# Side chains at the interface of a minibinder and a Zf-HC2 domain

The surface covered by the binder was largely helical, running from a polar, acidic stretch near the target's N-terminus, across a mostly hydrophobic middle, to aromatic residues near its C-terminus. The target was a Zf-HC2 domain-containing protein from the Terrabacteria group, possibly a single domain of it.

Target sequence: MSCQEVVELLSAYLDGELDPFTLERVEAHLAGCDGCTMVLEEFRETIRLSGGLTVEQVDETQRRTLLEAFRNWRAGS

Starting minibinder, 84 residues: QNYKIEAAKFIKEQMNNILKKYGIEKVDISPEELFRGKNGEAKLLRKVLIKLYKAKISKKEKKLVKKKAKEILAIFREMQKELQ

All structures and effects described here came from computation, not experiment. Every substitution was made in the binder, and each design was built on and compared with the reference, the best design up to that point.

## Binder helices 3 and 4 around the target's Ser11 and Ser50

As a result of Arg46→Glu, predicted affinity decreased. In helix 3, the arginine had hydrogen-bonded to the target's Ser11, packed against Phe43 and Thr46, and formed a salt bridge with Asp15. The variant could not be placed reliably, so its contacts were unknown, and the starting design remained the reference.

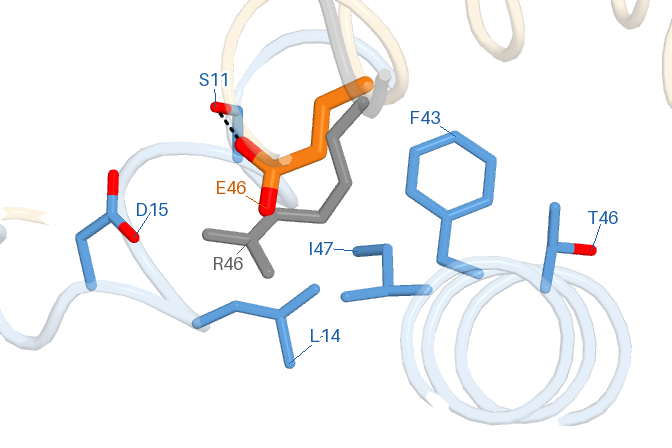
Arg46→Glu near the target's Ser11 and Asp15, with the old side chain gray, the new one orange and target residues blue. The close-ups each come from a single predicted structure, whose polar contacts are dashed; the description keeps to bonds found in a majority of the models.

Against the target, the Lys70→Ile variant was predicted to outperform the reference. In helix 4, lysine had rested only on the target's Leu53, whereas isoleucine also reached Thr46 and Ser50. A branched, uncharged side chain probably suited this patch better, and it was carried forward.

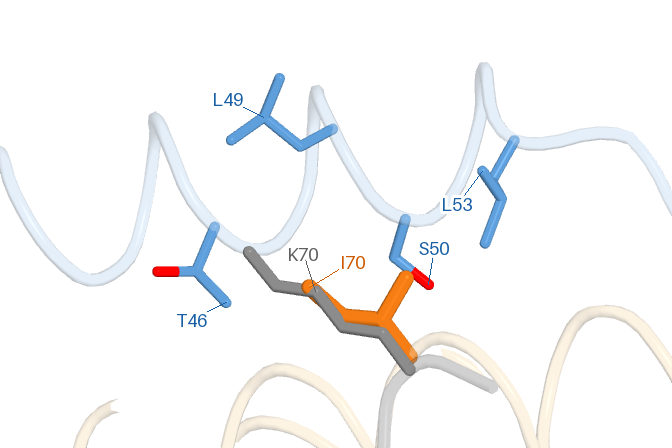
Lys70→Ile with the target's Thr46, Leu49, Ser50 and Leu53.

In the Ala42→Arg + Leu49→Phe + Glu71→Val variant, the modelled association was far weaker. The original residues had contacted the target's Ile47, Phe43 and Thr46, and Val58 and Gln62, respectively. No dependable model of the complex emerged. Crowding by the larger helix 3 residues or loss of the hydrogen bond to Gln62 could have been responsible.

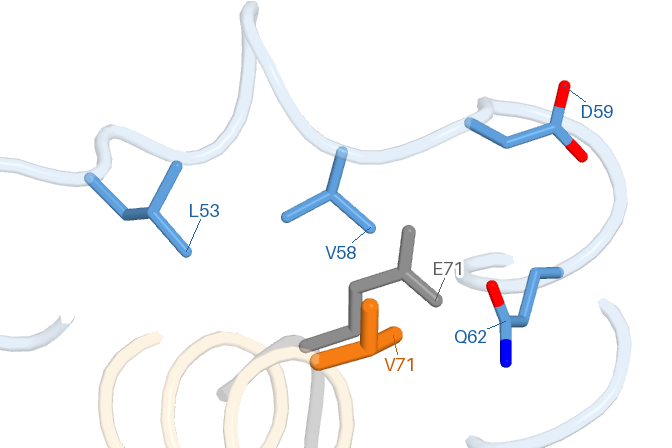
Glu71→Val with the target's Leu53, Val58, Asp59 and Gln62.

Given Arg46→Glu + Lys68→Gln, binding was expected to improve. Glutamate kept the hydrogen bond to the target's Ser11 and the packing against Leu14 and Ile47, although it faced the like charge of Asp15. The binder's Lys43 gained a hydrogen bond to Ser11, and its Arg36 a salt bridge to Glu17. Position 68 only grazed the target's Gln62 before and after. Since Glu46 alone had fared worse in the starting design, its effect apparently depended on the surrounding sequence. Both substitutions entered the reference.

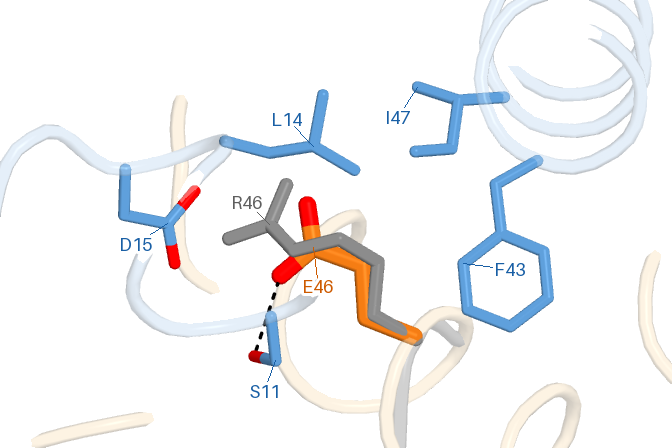
Arg46→Glu with the target's Ser11, Leu14, Asp15, Phe43 and Ile47.

## The central patch and its flanks

With Leu49→Ile + Leu83→Val, computed affinity fell. Isoleucine retained leucine's contacts with the target's Phe43 and Thr46 and added Glu42, but the shorter valine at the binder's tail lost Phe70 and Arg74. Salt bridges to the target's Glu17 also disappeared. Either substitution could have caused the decline.

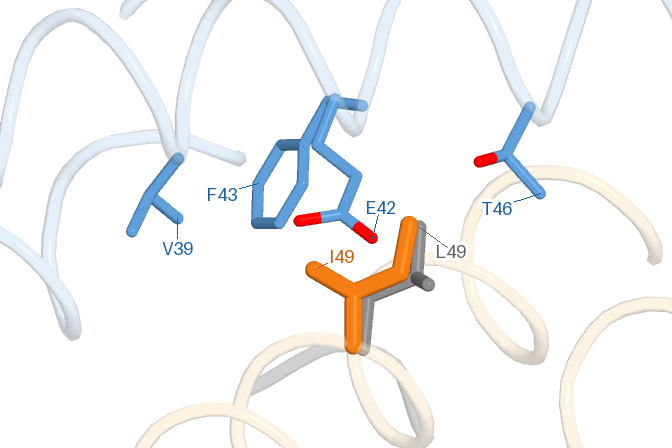
Leu49→Ile with the target's Val39, Glu42, Phe43 and Thr46.

The Leu73→Ser variant performed worse than the reference in the predictions. Both side chains merely brushed the target's Ser50, but the binder's nearby Ile70 lost contact with Leu53. Leucine may have supported helix 4 in a way that a small polar residue could not.

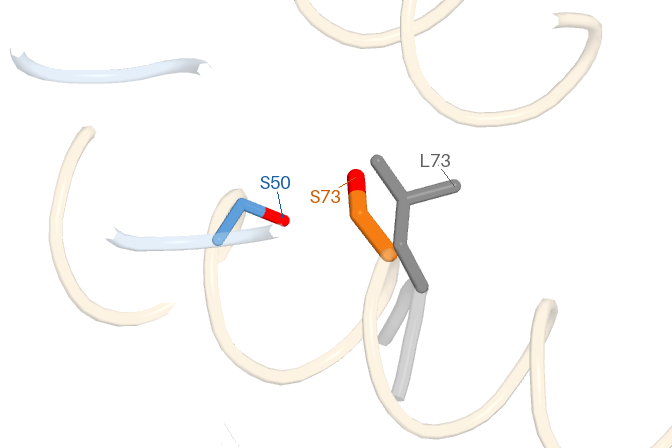
Leu73→Ser beside the target's Ser50.

In the Gln1→Asn + Tyr53→Phe + Ile70→Leu variant, the predicted interaction was weaker. Position 1 made no stable contact either way, and phenylalanine packed against the target's Val7 and Val39 as tyrosine had. Leucine at 70 kept Ser50 but lost Thr46 and Leu53, suggesting that side-chain shape mattered, although this substitution was not tested alone.

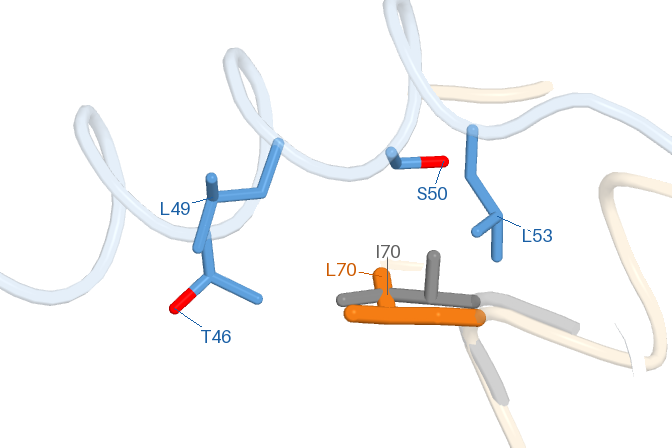
Ile70→Leu with the target's Thr46, Leu49, Ser50 and Leu53.

Given Lys54→Phe + Glu71→Gln + Ile72→Met, the model anticipated improved binding. At the end of helix 3, phenylalanine exchanged a salt bridge with the target's Glu8 for packing across Gln4, Val7 and Glu8. Glutamine stayed on Val58 and added a hydrogen bond to the backbone of Asp59, for which its amide, unlike a carboxylate, could serve as a donor. Methionine scarcely reached the target's Leu66. The contributions could not be separated, and all three were carried forward.

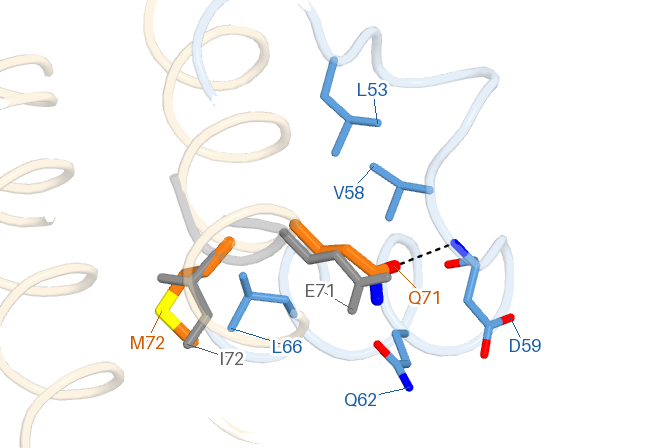
Glu71→Gln + Ile72→Met with the target's Leu53, Val58, Asp59, Gln62 and Leu66.

As a result of Glu46→Arg + Ile70→Met, predicted affinity dropped. Arginine restored its salt bridge with the target's Asp15, but the binder's Lys43 lost its own, so the two may have competed. Methionine gave up the target's Leu53 and lay against Leu49 and Ser50 instead.

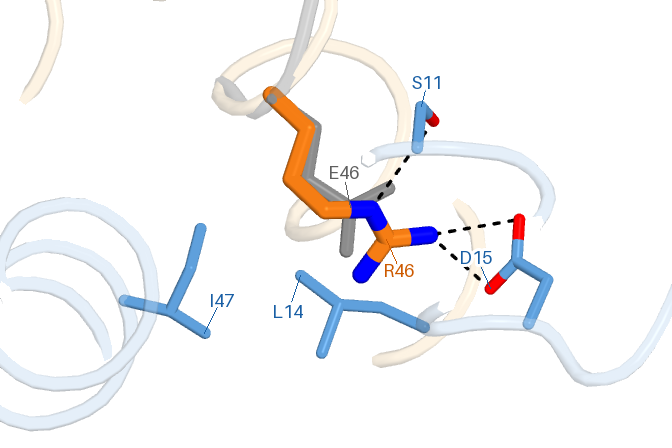
Glu46→Arg with the target's Ser11, Leu14, Asp15 and Ile47.

## Binder helix 2 and the target's C-terminal helix

The Phe35→Leu variant was computed to perform better, and became the reference. Neither residue at this helix 2 position made steady contact with the target. The binder's Lys43 regained its hydrogen bond to the target's Ser11, perhaps through altered internal packing, but the contacts offered no direct explanation.

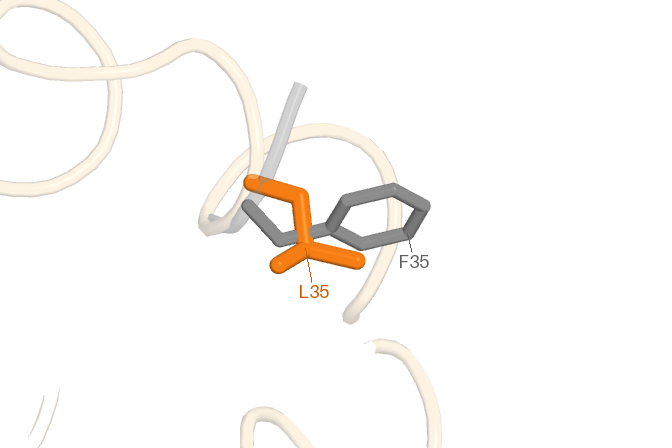
Phe35→Leu, with no target residue close enough to be drawn.

In the Met79→Ile variant, modelled binding was weaker than in the reference. Methionine in helix 4 had spanned the target's Leu66, Leu67 and Phe70, whereas isoleucine missed Leu66, as did the binder's Phe10 in this design. The longer, flexible side chain probably filled this hydrophobic patch more completely.

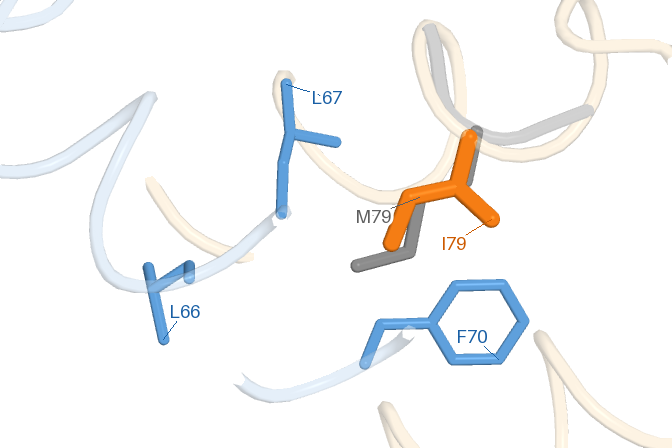
Met79→Ile with the target's Leu66, Leu67 and Phe70.

Given Glu82→Ala, expected binding was essentially unaltered. Glutamate had formed a salt bridge with the target's Arg71 in the starting design, but in the reference it only skimmed Leu67. Alanine made no lasting contact and apparently sacrificed little. The reference stood.

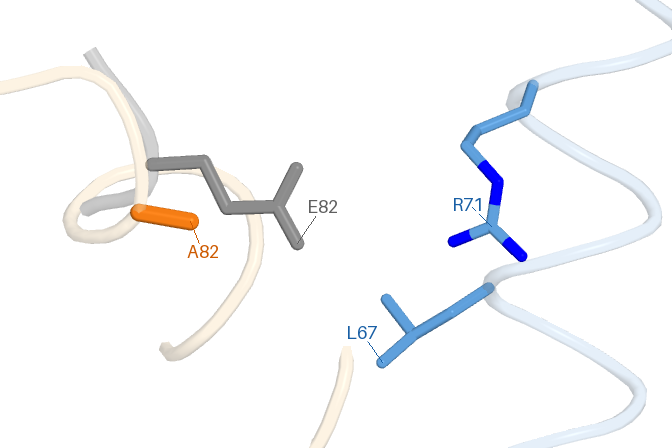
Glu82→Ala with the target's Leu67 and Arg71.

With Glu46→Arg + Met79→Ile, predicted affinity decreased sharply. Isoleucine again missed the target's Leu66, while arginine paired with Asp15 and retained the contacts with Ser11, Leu14 and Ile47. Because Met79→Ile alone had cost less against the same reference, arginine appeared to add a penalty, which its contacts did not explain.

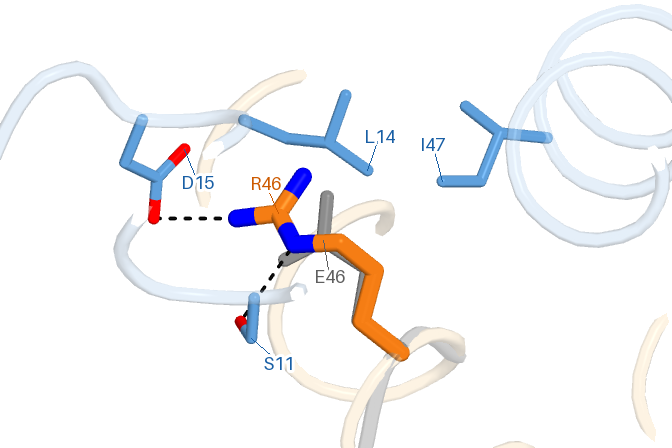
Glu46→Arg with the target's Ser11, Leu14, Asp15 and Ile47.

The Ile75→Val variant performed on par with the reference in the model. The shorter side chain lost the target's Val58 but kept Arg63, Leu66 and Leu67, and the binder's Met72 settled against Leu66, possibly compensating. Isoleucine was retained.

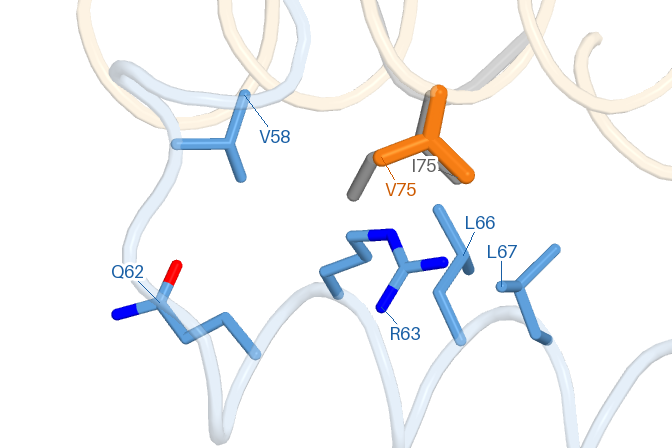
Ile75→Val with the target's Val58, Gln62, Arg63, Leu66 and Leu67.

## The far end of binder helix 3 and the interface rim

In the Ala55→Ser variant, predicted binding was about as strong as in the reference, which was kept. Neither residue in this loop engaged the target consistently, so the added hydroxyl probably had little to act on.

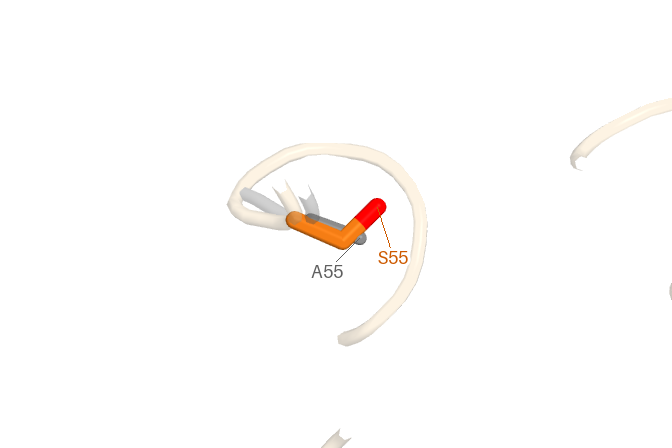
Ala55→Ser, with no target residue near enough to be shown.

Given Ile50→Thr + Lys63→Glu, binding was expected to stay much the same. Isoleucine had packed against the target's Glu8, Ser11 and Phe43, whereas threonine made only glancing contacts. Position 63, previously without a partner, brought a like charge near the target's Glu42. The binder's Glu13 gained packing against Trp73, but the contacts did not clearly account for the tolerance. Neither substitution was adopted.

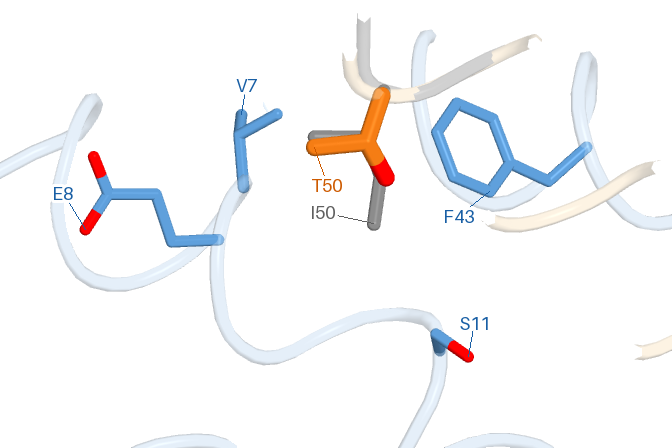
Ile50→Thr with the target's Val7, Glu8, Ser11 and Phe43.

## The assembled interface

The best design carried Phe35→Leu + Arg46→Glu + Lys54→Phe + Lys68→Gln + Lys70→Ile + Glu71→Gln + Ile72→Met. It was predicted to bind far better than the starting design, with a confidently modelled interface.

Its sequence: QNYKIEAAKFIKEQMNNILKKYGIEKVDISPEELLRGKNGEAKLLEKVLIKLYFAKISKKEKKLVKKQAIQMLAIFREMQKELQ

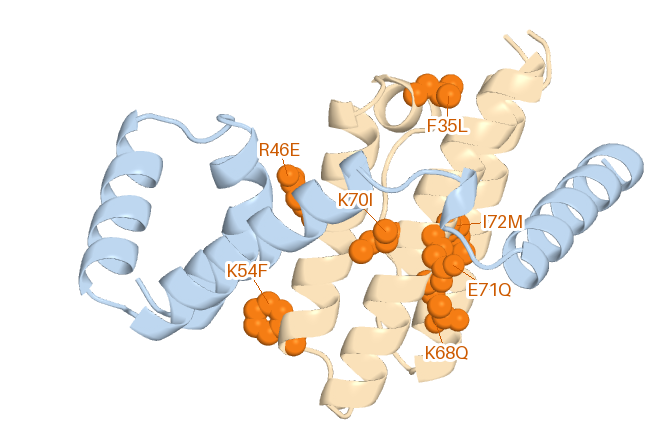
The whole complex, with the target pale blue, the binder pale orange and side chains that differ from the start as orange spheres.

The predictions favored hydrophobic side chains of the appropriate shape along binder helix 4: isoleucine at 70 against the target's Thr46, Ser50 and Leu53, isoleucine or valine at 75 against Leu66 and Leu67, and methionine at 79 reaching across to Phe70. In helix 3, the binder's Leu49 covered the target's Phe43, while aromatic residues at 53 and 54 covered Val7. In helix 1, never varied at the interface, the binder's Phe10 lay against the target's Phe70 and Trp73.

The favored polar arrangement placed the binder's Lys43 by the target's Asp15 and Glu17, its Glu46 by Ser11, and its Gln71 and Arg77 on the target's backbone. Glu46 was preferred only in the later backgrounds, and Phe54 and Gln71 were supported only as part of a group. The predictions argued against serine at binder position 73, isoleucine at 79, and combinations that replaced Ile70, shortened Leu83 or enlarged positions 42 and 49. They also cautioned against choosing a residue for its salt bridge alone.